# Redesigning a minibinder against a DUF86 domain-containing protein

The target was a DUF86 domain-containing protein from Methanomicrobiales.

Target sequence: MNQTDALDLLIQTDTYLQESKEWLLHSYQICSGIGKKSAYSIEEMDAFEALSSRFARSSDILIQQMFRTIGVVELEPGGSVLDRINRAEKMGYIESAHDVRTIREIRNTIVHEYQHSEIIQLFHDLLDTTPILLESIESTHAYIARYQEK

Starting binder: NKMKEQLQAILFLVVFFFQLFRKGKETKDEIYKHYKILTFIERMLEEALREVEEEEEEDEDDEEIEEIIEDIKFLLLLARFLKKKMRKVLQ

Backbone model:
Amino acid sequence: MNQTDALDLLIQTDTYLQESKEWLLHSYQICSGIGKKSAYSIEEMDAFEALSSRFARSSDILIQQMFRTIGVVELEPGGSVLDRINRAEKMGYIESAHDVRTIREIRNTIVHEYQHSEIIQLFHDLLDTTPILLESIESTHAYIARYQEK
Amino acid sequence: NKMKEQLQAILFLVVFFFQLFRKGKETKDEIYKHYKILTFIERMLEEALREVEEEEEEDEDDEEIEEIIEDIKFLLLLARFLKKKMRKVLQ
């Protein structure tokens, strides 16, 4: 039988993740409308910086909080981040561990210092990868419904 | 890594406290004792986080240090969440 208190934490974590997804989607829609360019106006730069911040936040909630909490609920706590990503694929709450590793690589670029010469490529990578992050969030959300439907 | 092993042991202990609390068979005295242990764990983790964050400032590119930081943050989340649930029973 699943455990009420760990399940409450899982549900709370999913609520935070869904809230972050709404902001991520909003920024993605704006930036998708701007599209890939070799140079951006100041206003366009601001939009992509908001997207990058929201990408990093949603990525961290998904990978560092949601995957860890699912592990606690399923009595498989711990492991490395790569172990948790591989388990997420194995259990079926993400489609591809490779895709989530790519999300993590982009998140690491965002949160660590990067050179200004790399920022245009980062924005292009965000446009390519944000749909995958959004899908991973929804797939994980759908997976945890199994703990609420009983 | 000695810190990684210690954090794993603390994780199993906190998860064990989750299991005991969920079963609902603990007396209030037992819950209070576990609450005090979790408070001690929380304070140890807060101090460890400060120390590791200082170390990260000196070597920002150490991915192992970043993973340790995230391990500590998650343990704090777990401990604080469980303590919140226990406080409602103990009030």
């Amino acid at each position: 039988m699943n455990q009420t208190d760990a399940l409450d934490l899982l549900i709370q974590t999913d609520t935070y993740l869904q809230e972050s997804k709404e902001w991520l989607l909003h920024s993605y829609q704006i930036c998708s409308g701007i599209g890939k360019k070799s140079a951006y106006s100041i206003e366009e730069m601001d939009a992509f910086e908001a997207l990058s911040s929201r990408f990093a936040r949603s990525s961290d909630i998904l990978i560092q909080q949601m995957f860890r909490t699912i592990g606690v609920v399923e009595l498989e706590p711990g492991g490395s981040v790569l172990d948790r990503i591989n388990r997420a694929e194995k259990m079926g709450y993400i489609e591809s561990a490779h895709d989530v590793r790519t999300i993590r690589e982009i998140r690491n670029t965002i949160v660590h210092e990067y050179q200004h010469s790399e920022i245009i490529q980062l924005f292009h990578d965000l446009l390519d990868t944000t749909p995958i992050l959004l899908e991973s969030i929804e797939s994980t959300h759908a997976y945890i419904a199994r703990y609420q439907e009983k | 890594n000695k810190m990684k092993e210690q954090l794993q042991a603390i994780l199993f202990l906190v998860v064990f406290f989750f299991q005991l609390f969920r079963k609902g068979k603990e007396t209030k005295d037992e819950i209070y004792k576990h609450y005090k242990i979790l408070t001690f764990i929380e304070r140890m983790l807060e101090e460890a986080l400060r120390e590791v964050e200082e170390e990260e400032e000196e070597d920002e590119d150490d991915e192992e240090i970043e993973e340790i930081i995230e391990d500590i943050k998650f343990l704090l989340l777990l401990a604080r969440f469980l303590k919140k649930k226990m406080r409602k029973v103990l009030q």

All structures and outcomes here were computed, and none was confirmed by experiment.

## Trial 1: D71T+F74L

In the binder's third helix, D71 formed a salt bridge with target R68, while F74 lay against target R68, T69 and V72. What D71T+F74L produced was much weaker predicted binding, so the starting design remained the baseline. No reliable complex emerged; losing the charge, the ring or both could have been responsible.

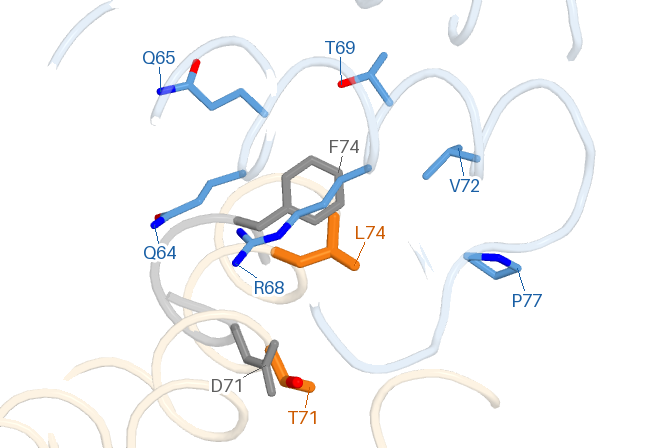
D71T+F74L near target R68, T69 and V72, with old side chains gray, new ones orange and target residues blue. Each close-up shows one of several predicted models, with close polar atoms joined by dashes; the description keeps to bonds found in a majority of the models.

## Trial 2: E70L

Binder E70, also in the third helix, rested against target Q64. Predicted affinity after E70L stood below that of the baseline, and the change was dropped. Leucine still touched Q64 but found no new partner, perhaps giving up a charge suited to this arginine-rich area for nothing in return.

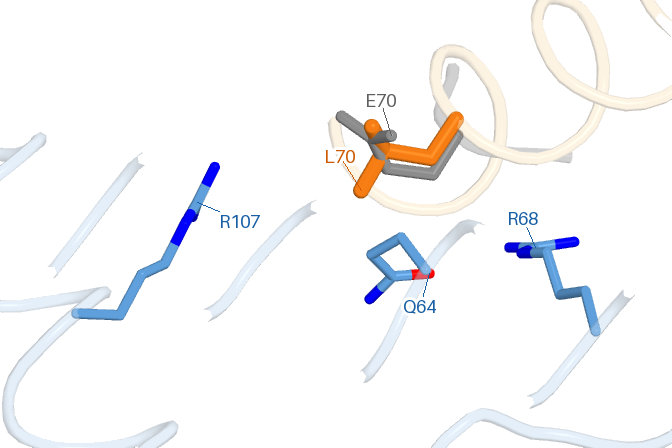
E70L beside target Q64, R68 and R107.

## Trial 3: F74L

Leucine alone replaced the binder ring that covered target R68, T69 and V72. In the F74L variant, modelled recognition of the target was far poorer, and F74 stayed. The binder again could not be placed reliably, even with D71 present, suggesting that this patch needed a broad aromatic face.

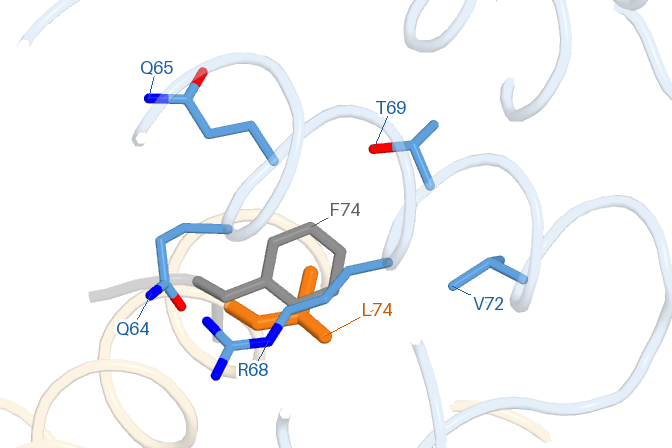
F74L facing target R68, T69 and V72.

## Trial 4: R22F

In the binder's first helix, R22 touched target Q3. R22F was annotated as affinity-enhancing in the prediction and entered the baseline. The new ring leaned on target D5, while binder F18 and F21 left D5 and K85 packed less against target D8. A hydrophobic side chain may have suited this end of the target's helix better than flexible arginine.

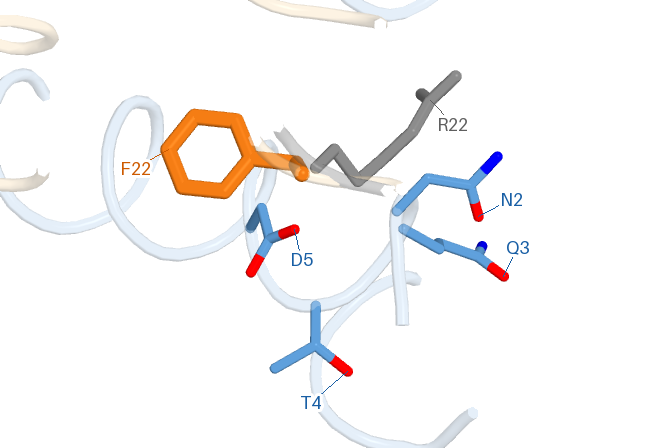
R22F near target Q3 and D5.

## Trial 5: F22L+F74Y

Binder F22 contacted target D5, and F74 contacted target R68, T69 and V72. With F22L+F74Y, computed affinity improved, and both changes were kept.

L22 stayed on D5. Y74 touched Q65, R68 and V72 and hydrogen-bonded to T69, including its backbone. Binder F18 moved from target A6 to V72, and K85 gained a salt bridge with target D5. Adding a hydroxyl while retaining the ring plausibly helped, but neither change was isolated.

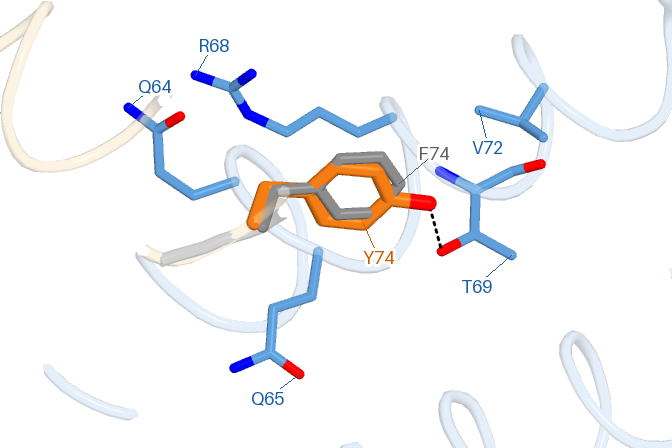
F74Y among target Q65, R68, T69 and V72.

## Trial 6: K23E+K83M

Neither K23, in the binder's first helix, nor K83, in its third, touched the target consistently. The predicted binding call for K23E+K83M was essentially no change, and the baseline stood. The replacements also stayed clear of the target, which probably explained the indifference.

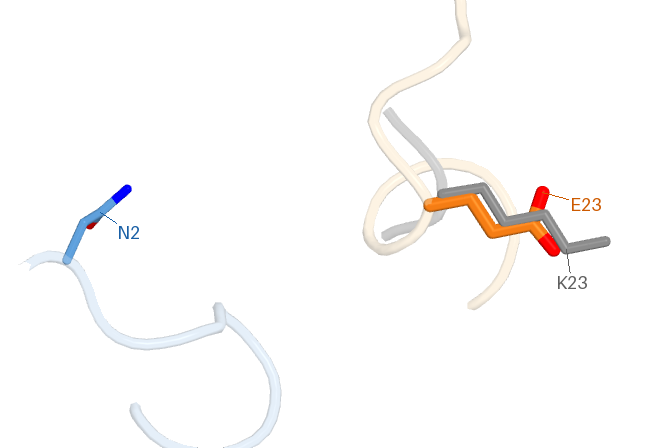
K23E with target N2.

## Trial 7: Y74I+K85R

Binder Y74 occupied the patch around target T69, and K85, late in the third helix, formed salt bridges with target D5 and D8. Y74I+K85R produced far weaker modelled binding and was discarded. No dependable binding arrangement was found. Since arginine preserved the charge and F74L had behaved similarly, losing the ring was the likelier cause, although K85R could have contributed.

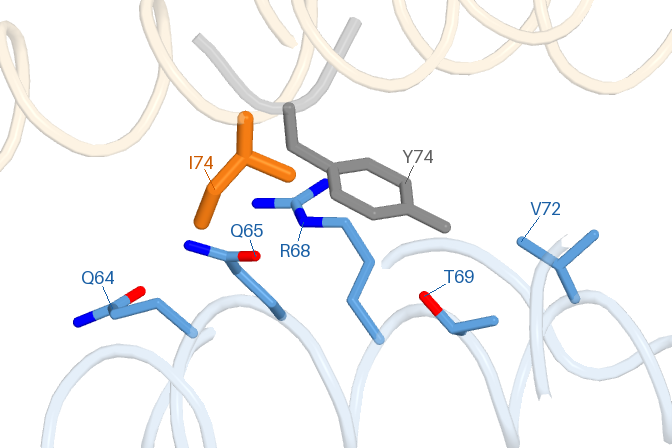
Y74I facing target R68, T69 and V72.

## Trial 8: F12Y

Binder F12, in the first helix, lay against P77 in a target loop. Expected affinity after F12Y stood about level with that of the baseline, so F12 remained. Tyrosine met the same proline, and its hydroxyl apparently added nothing.

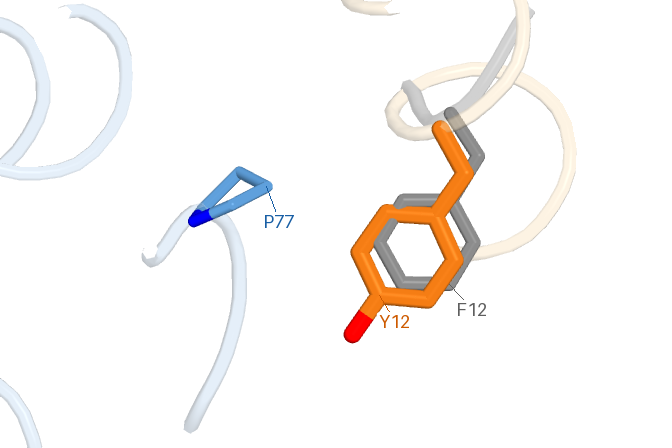
F12Y beside target P77.

## Trial 9: E70F

Binder E70, which touched target Q64, was replaced this time by phenylalanine. In the E70F variant, predicted recognition was better, making it the new baseline.

The ring spanned target D60, Q64 and R107. Binder E67 gained a hydrogen bond to target Q64, contact with V81 and a salt bridge with R104. Binder E66 lost its hydrogen bond to target H112, and L77 left target Q65. Given the leucine result, the ring's reach and flat shape probably mattered more than hydrophobicity alone.

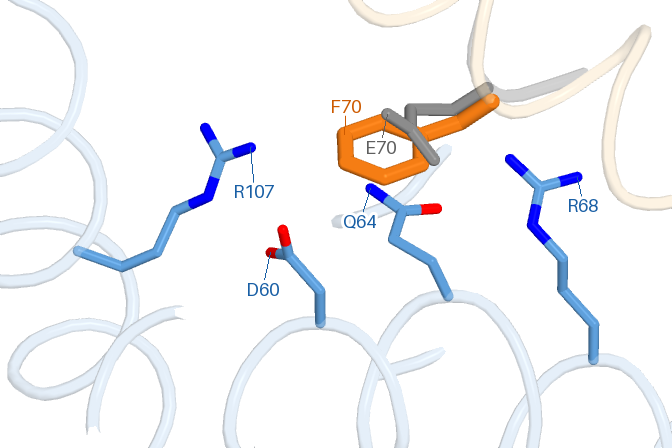
E70F among target D60, Q64 and R107.

## Trial 10: L11P+L22F

In the binder's first helix, L11 touched target P77, while L22 touched target M1 and D5 and shared a backbone hydrogen bond with N2. The computed annotation for L11P+L22F was affinity-reducing, and neither change was kept.

F22 met target D5 and A6, but P11 had no lasting contact. Binder F12 lost target P77, and V15 lost target V72. Proline cannot donate a backbone hydrogen bond and may have distorted the helix, making it the stronger suspect.

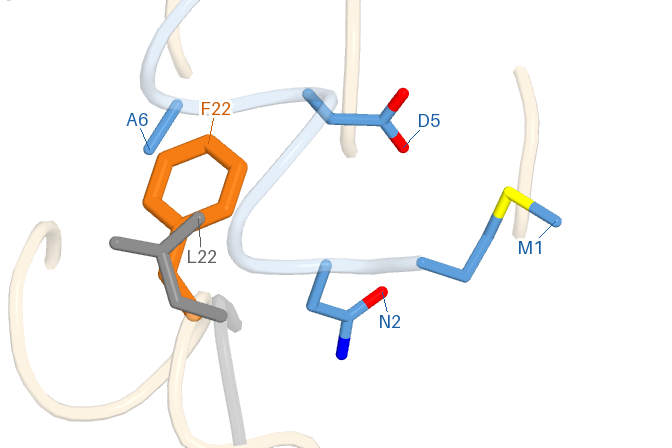
L22F near target M1, N2, D5 and A6.

## Trial 11: Q19F+F81L

Binder Q19, in the first helix, touched target L75; F81, in the third, covered target D8 and L9. With Q19F+F81L, predicted affinity worsened sharply, and the baseline was retained. F19 still reached L75, but L81 held only L9, and binder Y74 slipped off target V72. Leucine may have been too small, though Q19F could also have been costly.

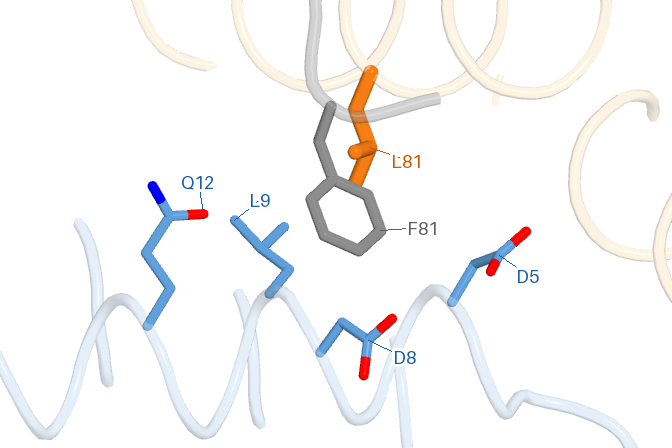
F81L beside target D8 and L9.

## Trial 12: F18Y+F21L+L22F

Along the binder's first helix, F18 contacted target L9 and V72, F21 grazed target D5, and L22 sat against target M1 and D5. The modelled binding call for F18Y+F21L+L22F was a gain, and all three joined the baseline.

Y18 touched target A6 and V72 and hydrogen-bonded to the A6 backbone. L21 reached M1, and F22 covered M1, D5 and A6. Elsewhere, binder L77 gained target L9, while K85 packed less against target D5. The trio seemed to fit the start of the target chain better, though individual contributions were unresolved.

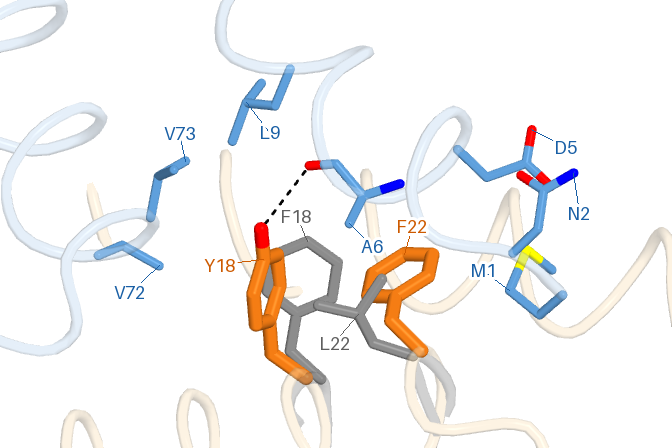
F18Y+L22F around target M1, D5, A6 and V72.

## Trial 13: Q19Y+F81I

Binder Q19 rested on target L75, and F81 on target D8 and L9. Q19Y+F81I produced much weaker predicted binding and was set aside.

Y19 lacked a stable contact, and I81 touched only L9. Binder Y18 lost target V72 and its hydrogen bond to A6, and L21 lost target M1. New salt bridges from binder E67 to target R68 and R84 evidently did not compensate. Again, either the bulkier residue at 19 or the missing ring at 81 could have been responsible.

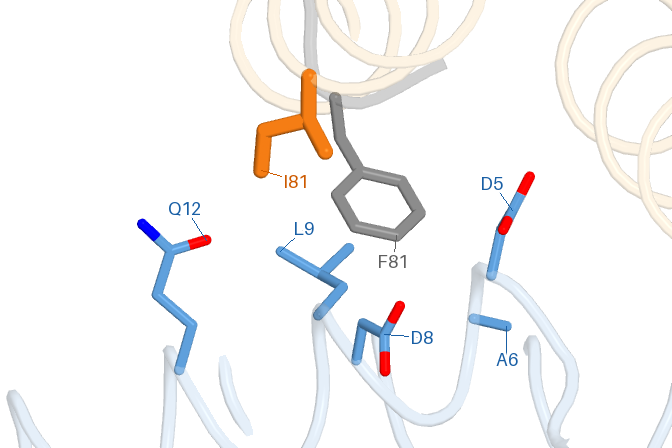
F81I beside target D8 and L9.

## Trial 14: Y74F+L77Y

Binder Y74 hydrogen-bonded to target T69, and L77, a turn further along, touched target L9. Computed affinity after Y74F+L77Y stood roughly level with that of the baseline, which was kept.

F74 covered target R68, T69 and V72 without that bond. Y77 touched target L9, Q12, Y16 and Q65 and hydrogen-bonded to Q12 and T13. These additions may have offset a loss at 74, or both changes may have mattered little.

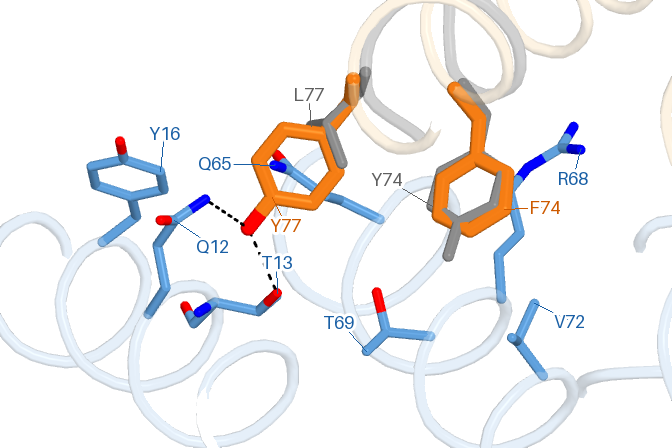
Y74F+L77Y near target Q12, T13, Y16 and T69.

## Trial 15: F70E+L77F

Binder F70 spanned target D60, Q64 and R107, while L77 touched target L9. In the F70E+L77F variant, predicted recognition was far poorer, and both changes were rejected.

E70 reached only Q64, and F77 stayed on L9. Binder Y18 lost its hydrogen bond to target A6, L21 lost M1, and F22 lost A6. Undoing E70F probably explained part of the drop, with L77F possibly adding to it.

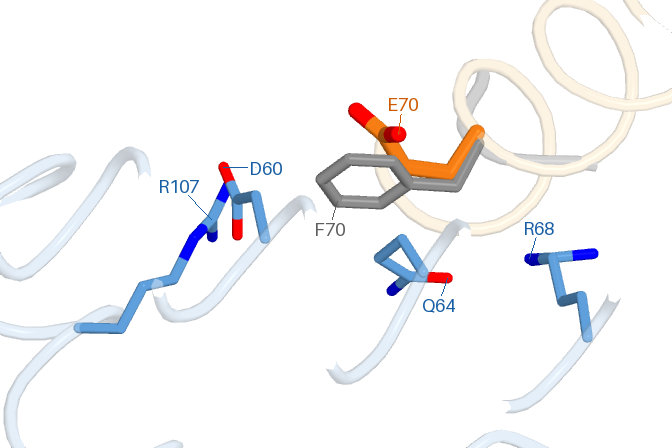
F70E among target D60, Q64 and R107.

## The final design

The best design came from trial 12 and carried F18Y+F21L+R22F+E70F+F74Y. Its predicted binding was far better than that of the start, and its interface was modelled with confidence.

Final binder: NKMKEQLQAILFLVVFFYQLLFKGKETKDEIYKHYKILTFIERMLEEALREVEEEEEEDEDDEEIEEIIFDIKYLLLLARFLKKKMRKVLQ

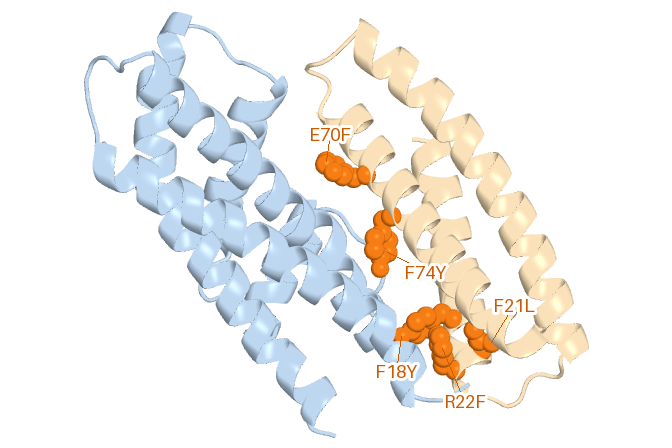
The final complex, with the target pale blue, the binder pale orange and side chains differing from the start as orange spheres.

## What this target wanted

The predictions favored aromatic rings on the binder's third helix: phenylalanine at 70 across target D60, Q64 and R107, and tyrosine or phenylalanine at 74 over target R68, T69 and V72. They also favored keeping F81 over target D8 and L9, although it was never changed alone. Around these, binder E66, E67, D71 and K85 paired with target R107, R104, R68 and D8, respectively.

On the first helix, they favored Y18, L21 and F22 together against target M1, D5 and A6. Binder L11, V15 and an aromatic residue at 12 covered target P77, and Q19 met target L75.

The changes to avoid, by these predictions, were leucine at 70 or 74 and a return to glutamate at 70. On evidence from paired changes only, so were isoleucine at 74, proline at 11, and an aromatic residue at 19 combined with an aliphatic one at 81.